A tyrosine in a loop between two strands marked the site, with an isoleucine on one of those strands and a helical surface bearing more tyrosines and histidines nearby. The target was a DinB family protein from Gemmatimonadota, and the binder was a helical minibinder of 68 residues. All structures and outcomes described here came from computational models, and none was checked by experiment.

Target sequence: MRRWTGIVLTGLALCSAPVLTAQAAPSTAAGFAAEALLQFKESMPKFIALAEAMPADKYGWSPGPGVMTVAKVYAHVAHYNYLYPATSLGVPAPGGRDGDATEDIADKARIVALLKESAEHVRAVVAGLRDPSEETIQYGRAVPQWSVLLQLVAHMNEHLGQSIAYARMNGIVPPWSR

Starting binder sequence: SLVEEAKKLIEKAKKGEATRKDMKEAARLARELLKIVKNDPDAEEERELFPKVLKVHAKLSDKYMFGR

Predicted starting complex, target first:
């Protein structure tokens, strides 16, 4: 007569609670991507202003043998603003600007233009991200796309700090510090 | 096929012939393999190749992304 305990199959109800958060806020990934873009928008104009303030005759200066020159540091940042999207986000760089030759640009007017254009490129890349939680590949690991943006901003800020030091060693006060 | 492309890339890297173009190709192949291995429990060959393509990308990234 009595067969059993058909009541045991209620496990589906326990998994429903997390669904309530789907509508309340952007995903954590979207929040991280938005914050990375915000910090990029805060820092990159400072980098550009510093490059504009550095006299052209200082672009060949470096603090010592084996250390990047002012020009090289600026071109390197612009290069990586193209390189990270090309290698990790699937967004091609216009004119092959993710290539090594981009860091050979040493003329002040060309470097300033390149920095500005690379900043526009990054903003367009972020605006085009469909799902910042989608995984991609960076440095041999699977990471979410927002992590690529985090690395891009961190790398730019490493070199902003370097560039501030270069400017002050040459008697140039950063424009935002005046 | 994706499997054939991945095997070609791995062999090219073993021969020391991989270039900066191959770094970008490794990233593309790894992205495509990742999608497959996450969604298809029967993708045995792709699952075996994925970590190998990742290693190729890691080595090429060290070489061509100016050693972080």
């Amino acid at each position: 007569m009595r067969r059993w305990t058909g009541i045991v199959l209620t496990g589906l109800a326990l998994c429903s609670a997390p669904v309530l958060t789907a509508q309340a806020a952007p995903s954590t990934a979207a929040g991280f991507a938005a914050e990375a873009l915000l910090q990029f928008k805060e820092s990159m104009p400072k980098f550009i202003a510093l490059a504009e303030a550095m006299p052209a005759d200082k672009y060949g200066w470096s603090p010592g043998p084996g250390v990047m020159t002012v020009a090289k540091v600026y071109a390197h940042v612009a290069h990586y603003n193209y390189l990270y999207p090309a290698t990790s986000l699937g967004v091609p760089a216009p004119g092959g600007r993710d290539g090594d030759a981009t860091e050979d640009i040493a003329d002040k007017a060309r470097i300033v233009a390149l920095l500005k254009e690379s900043a526009e490129h990054v903003r367009a890349v972020v605006a085009g991200l469909r799902d910042p939680s989608e995984e991609t590949i960076q440095y041999g690991r699977a990471v979410p796309q927002w992590s690529v943006l985090l690395q891009l901003v961190a790398h730019m800020n490493e070199h902003l700090g370097q560039s501030i030091a270069y400017a002050r060693m040459n008697g140039i006060v950063p424009p935002w510090s005046r | 096929s994706l499997v054939e492309e991945a095997k070609k890339l791995i062999e090219k890297a073993k021969k020391g012939e991989a270039t900066r173009k191959d770094m970008k190709e490794a990233a593309r192949l790894a992205r495509e393999l990742l999608k497959i291995v996450k969604n298809d429990p029967d993708a045995e060959e792709e699952r075996e190749l994925f970590p190998k393509v990742l290693k190729v990308h890691a080595k090429l990234s060290d070489k061509y992304m100016f050693g972080r």

Each variant carried one or more replacements in the binder and was compared with the reference, the best design up to that point. The first reference was the starting binder, which could not be placed reliably on the target.

The first variant combined p.Lys24His, p.Phe50Leu, p.Met65Tyr and p.Arg68Met, and came out behind in the prediction. These replacements spanned helix 2, helix 3 and the terminal loop. Neither design had a dependable binding mode, so contacts could not explain the difference, and the starting binder remained the reference.

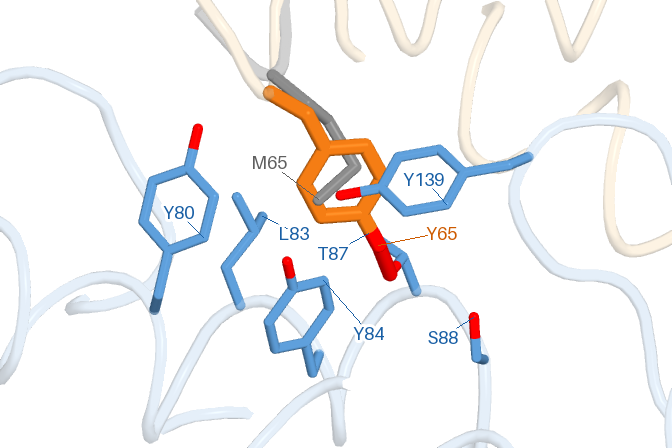
The p.Met65Tyr replacement is shown near target Tyr80, Tyr84 and Tyr139, with the old side chain gray, the new one orange and target residues blue. Here and below, any dashes link polar atoms that lie close in one sampled model; the discussion ignores those that don't recur across predictions.

The pair p.Lys24Phe and p.Glu44Lys was expected to help and became the reference. The binder now had a credible placement, with Phe24 in helix 2 resting against target Leu83, Thr87 and Asp98, while Lys44 in helix 3 made no lasting contact. An aromatic ring plausibly suited this partly nonpolar patch better than a charged lysine, although neither replacement was tried alone.

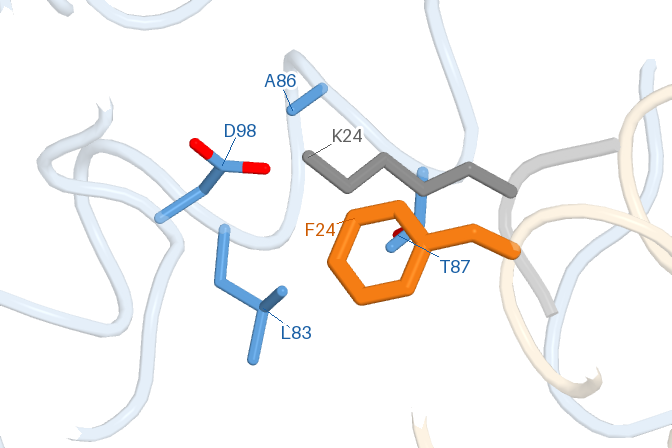
Target Leu83, Ala86, Thr87 and Asp98 are drawn around p.Lys24Phe.

With p.Phe66Ala, the design moved far ahead in the prediction, and the replacement was kept. In the terminal loop, Phe66 had leaned on target Tyr139, whereas alanine had no stable partner. Binder Arg31 also lost contact with target Ile137, and the backbone of binder Met65 lost a hydrogen bond to target Tyr80. These losses did not explain the gain; perhaps the bulky ring had constrained the loop.

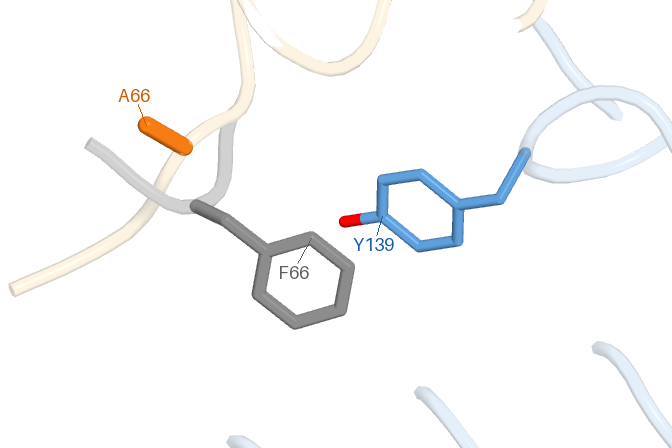
The p.Phe66Ala replacement appears beside target Tyr139.

Reversing a charge in helix 3 through p.Lys59Glu left the prediction essentially level, and the reference stood. Neither side chain engaged the target consistently, which probably explained the indifference.

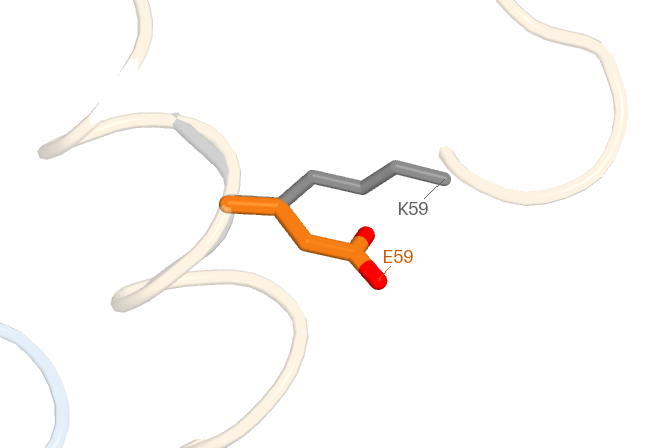
The p.Lys59Glu replacement is shown with no target residue close enough to draw.

Together, p.Arg20Asn and p.Phe24Gln were expected to hurt greatly. In helix 2, Arg20 had formed a salt bridge with target Asp100, lain against Gly99 and hydrogen-bonded to the Asp98 backbone; asparagine offered only a hydrogen bond to Asp100. Binder Gln24 still reached target Thr87 and Asp98 but lost Leu83 and Ala86. Losing charge, nonpolar coverage or both may have been responsible, and the pair was dropped.

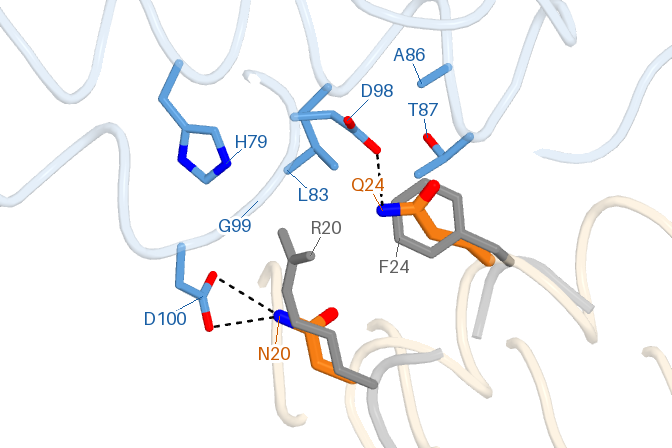
The replacements p.Arg20Asn and p.Phe24Gln are shown with target Leu83, Thr87, Asp98 and Asp100.

The single replacement p.Tyr64Met, in helix 3, fell far behind in the prediction and was discarded. Tyrosine had only grazed target Tyr80, and methionine made no persistent contact. So small a change at the interface did not account for so large a setback.

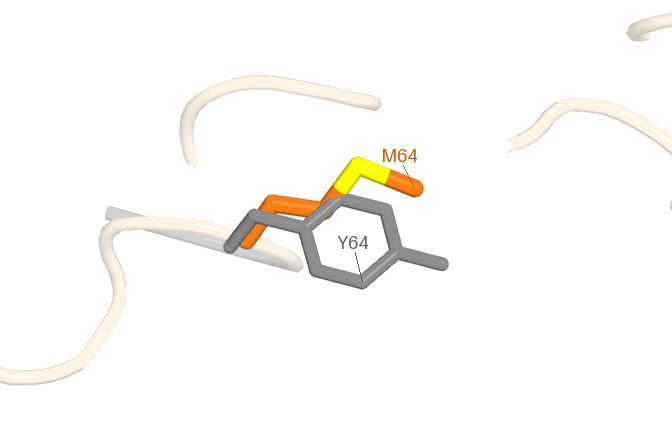
The p.Tyr64Met replacement is shown without target residues, as none lies close enough.

A variant carrying p.Arg31Thr and p.His57Ile also came out far behind in the prediction. In the reference, Arg31 of helix 2 hydrogen-bonded to the backbone of target Thr87 and touched Thr136. Binder His57, in helix 3, lay along target Ile137 through Gly140 and bonded to the Gly140 backbone. The variant could no longer be placed with confidence, and the two effects could not be separated.

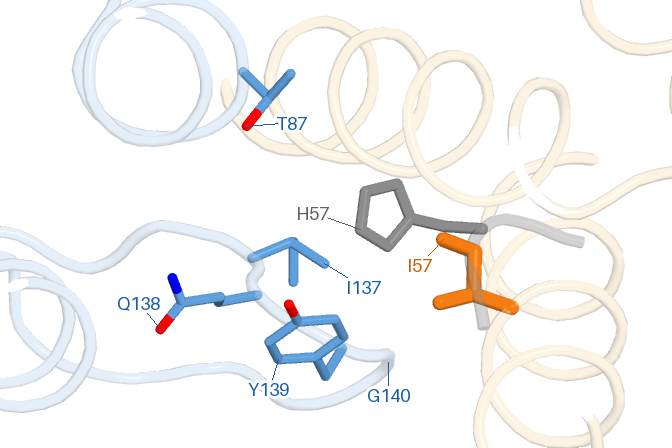
Target Ile137, Gln138, Tyr139 and Gly140 are drawn beside p.His57Ile.

On its own, p.Arg20Glu was expected to hurt and was not kept. The salt bridge to target Asp100 and the hydrogen bond to the Asp98 backbone gave way to a negative charge close to Asp100. Repulsion between carboxylates, on top of the lost interactions, was a likely cause.

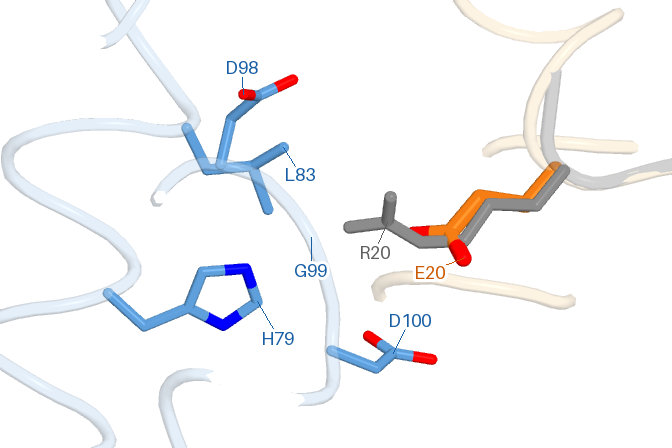
The p.Arg20Glu replacement is shown with target Asp98, Gly99 and Asp100.

The prediction put p.His57Asn ahead, making it the new reference. Asparagine retained the hydrogen bond to the backbone of target Gly140 while giving up histidine's contacts with Ile137, Gln138 and Tyr139. Meanwhile, binder Arg31 regained target Ile137. A compact amide apparently supplied the useful bond and may have left its neighbours more room.

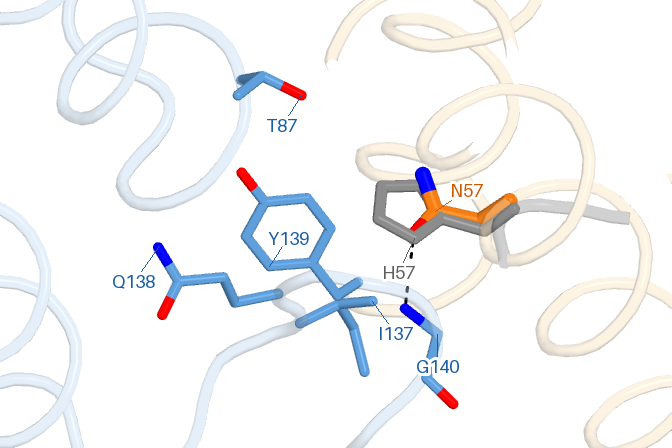
The p.His57Asn replacement appears alongside target Ile137 through Gly140.

Combining p.Arg31Gly with p.Leu54Arg was expected to hurt badly. Glycine lost the bond to target Thr87 and scarcely reached Ile137. In helix 3, Leu54 had covered target Ile137 and Gly140, whereas arginine bonded to the Gly140 backbone. The whole binder shifted, and its Arg20 left the target's Asp98 to Asp100 loop for Tyr80. The original pair may therefore have helped hold the binder in register, and it was retained.

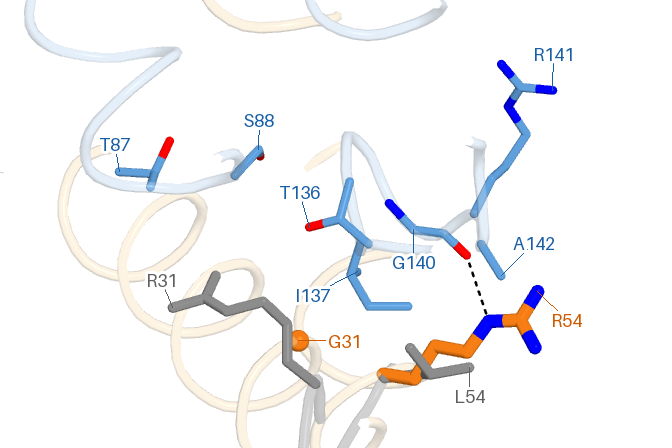
The replacements p.Arg31Gly and p.Leu54Arg are shown with target Thr87, Ile137 and Gly140.

Introducing p.Ser61Trp and p.Met65Phe left the design far behind in the prediction. In helix 3, Ser61 had touched only target Tyr139, and tryptophan added Leu83, Tyr84 and Thr87. Yet Met65 in the binder's loop had already covered all of these, and Phe65 kept only Leu83 among them, along with a backbone hydrogen bond to target Tyr80. The two rings possibly competed for a surface that flexible methionine fitted well.

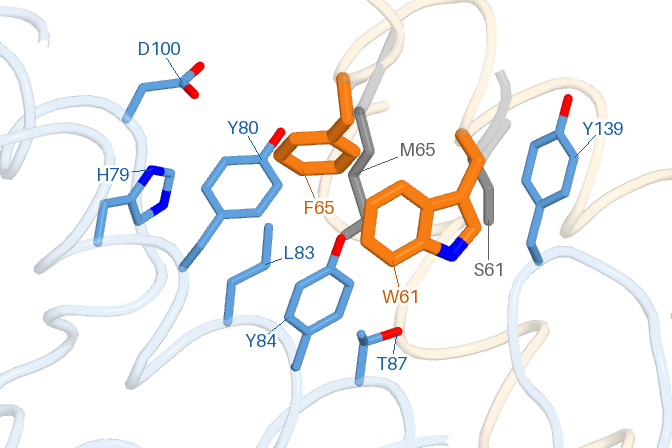
Target Tyr80, Leu83, Tyr84, Thr87 and Tyr139 are drawn around p.Ser61Trp and p.Met65Phe.

The set p.Glu25Asp, p.Ala27Tyr, p.Leu29Ile and p.Ala66Ser came out ahead in the prediction, and all four were carried forward. In helix 2, Ala27 had hardly reached target Thr87 and Ile137; tyrosine settled against both, as well as Gln138, and hydrogen-bonded to the Tyr139 backbone. Binder positions 25 and 29 still had no regular partner, and Ser66 brushed target Tyr80. Elsewhere, binder Arg20 gained a bond to target His79, and binder Leu34 gained target Thr136 and Ala142. Filling space at position 27 was an attractive explanation, but this variant did not isolate it.

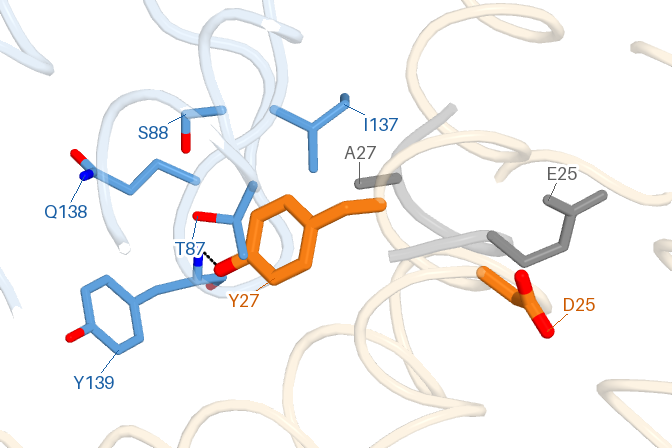
The replacements p.Ala27Tyr and p.Glu25Asp are shown with target Thr87, Ile137, Gln138 and Tyr139.

Next, p.Ser61Met with p.Gly67His was expected to hurt, leaving the reference unchanged. The backbone of Gly67, in the terminal loop, had hydrogen-bonded to target Tyr80, His155 and His159, while histidine made only glancing contacts. Binder Met61 added target Gln138, but binder Tyr27 lost that residue and its bond to Tyr139. Either larger side chain could have disturbed a close fit.

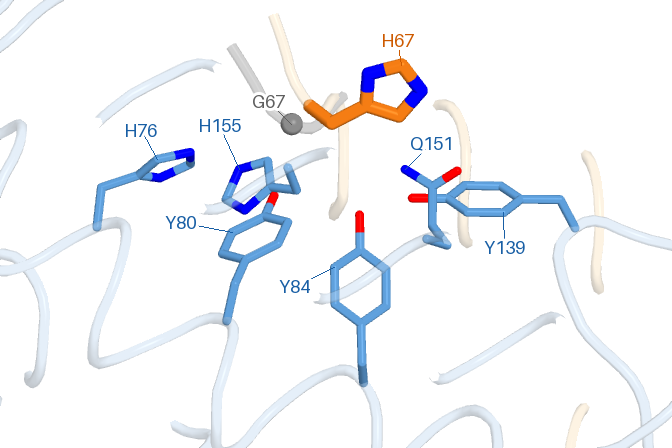
The p.Gly67His replacement is shown among target Tyr80, Tyr84, Tyr139 and His155.

The variant with p.Arg20Val and p.Tyr27Phe trailed the reference in the prediction. Valine kept none of arginine's contacts. Phenylalanine, lacking the hydroxyl, still met target Thr87 and Ile137 but lost Gln138 and the bond to the Tyr139 backbone. Binder Gly67 also lost its bonds to target Tyr80 and His155. Polar interactions probably mattered, though the share of each replacement was unclear.

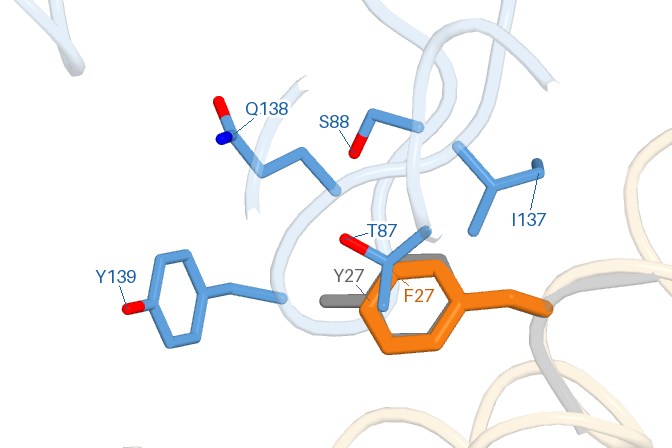
Target Thr87, Ile137, Gln138 and Tyr139 are drawn around p.Tyr27Phe.

Taken together, p.Arg31Ile, p.Lys35Arg, p.Lys38Glu and p.Arg68Gln were expected to hurt severely, and no reliable placement emerged. Binder Lys35 and Arg68 had touched the target only lightly. Isoleucine at 31, however, had no side-chain donor for target Thr87, and glutamate at 38 reversed a helix 2 charge that had paired with target Glu135. Those two were the likelier culprits, but neither was tested alone.

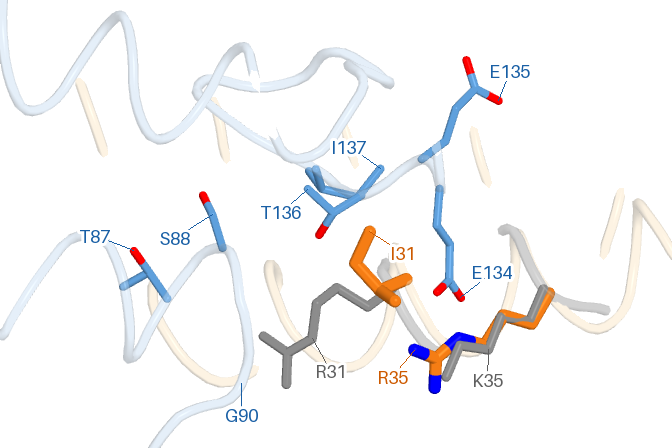
The replacements p.Arg31Ile and p.Lys35Arg are laid onto the earlier design's pose, near target Thr87, Glu134, Glu135 and Ile137.

Another combination, p.Arg31Lys, p.Leu34Phe, p.Tyr64Phe and p.Arg68Pro, landed far behind in the prediction and likewise lacked a trustworthy binding mode. Leu34 in helix 2 had nestled against target Glu135, Thr136, Ile137 and Ala142, where a ring might have been too bulky. Binder Tyr64 and Arg68 had made only faint contacts, though position 64 had already proved sensitive. The cause remained unresolved.

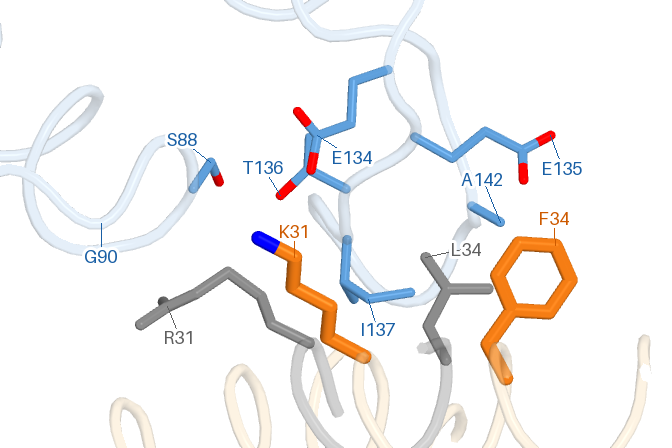
The replacements p.Leu34Phe and p.Arg31Lys are shown with target Glu135, Thr136, Ile137 and Ala142.

Pairing p.Arg20Val with p.Arg31Lys put the design behind in the prediction, so neither was adopted. Lysine preserved both the bond to the backbone of target Thr87 and the contact with Ile137, whereas valine merely skimmed target Asp100. Binder Leu34, Met65 and Gly67 also shed contacts. The pattern pointed more toward the loss of Arg20, consistent with every other variant that replaced it.

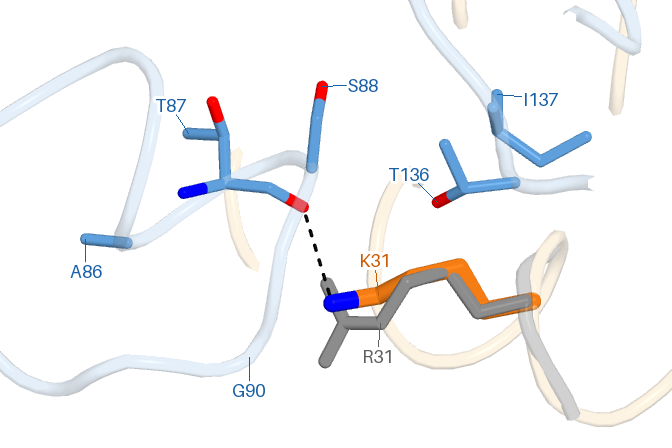
The p.Arg31Lys replacement appears with target Thr87, Thr136 and Ile137.

The best design overall carried p.Lys24Phe, p.Glu25Asp, p.Ala27Tyr, p.Leu29Ile, p.Glu44Lys, p.His57Asn and p.Phe66Ser, the last by way of alanine. It came out far ahead of the starting binder in the prediction, with a confidently modelled interface.

Final binder sequence: SLVEEAKKLIEKAKKGEATRKDMFDAYRIARELLKIVKNDPDAKEERELFPKVLKVNAKLSDKYMSGR

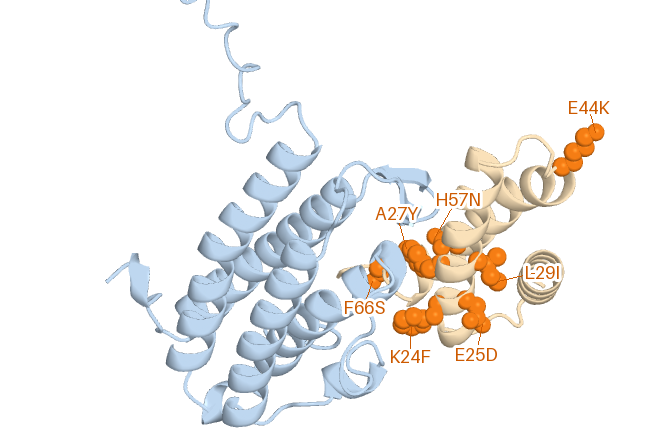
The whole final complex is shown with the target pale blue, the binder pale orange and the side chains that differ from the start as orange spheres.

Against this target, the predictions favored a nonpolar centre bordered by matched charges and hydrogen bonds to backbone. Binder Phe24 and flexible Met65 covered the target helix around Leu83 and Thr87, while binder Ala30, Leu34, Phe50 and Leu54 gathered around target Ile137. A tyrosine at binder position 27 spanned both patches and bonded to the backbone of target Tyr139. At the edges, the favored design set Arg20 against target Asp100 and Lys38 against target Glu135. It used a long, positive donor at position 31 for the backbone of target Thr87, and a compact asparagine at 57 for that of target Gly140.

Toward the binder's end, the predictions favored small residues at 61 and 66, tyrosine at 64, and glycine at 67, whose backbone reached target Tyr80, His155 and His159. They disfavored a negative charge at 20, methionine at 64 and phenylalanine at 66. Less certainly, because the replacements came in groups, they also disfavored short neutral side chains at 20 and 31, a polar residue at 24, arginine at 54 and added bulk at 61 or 67.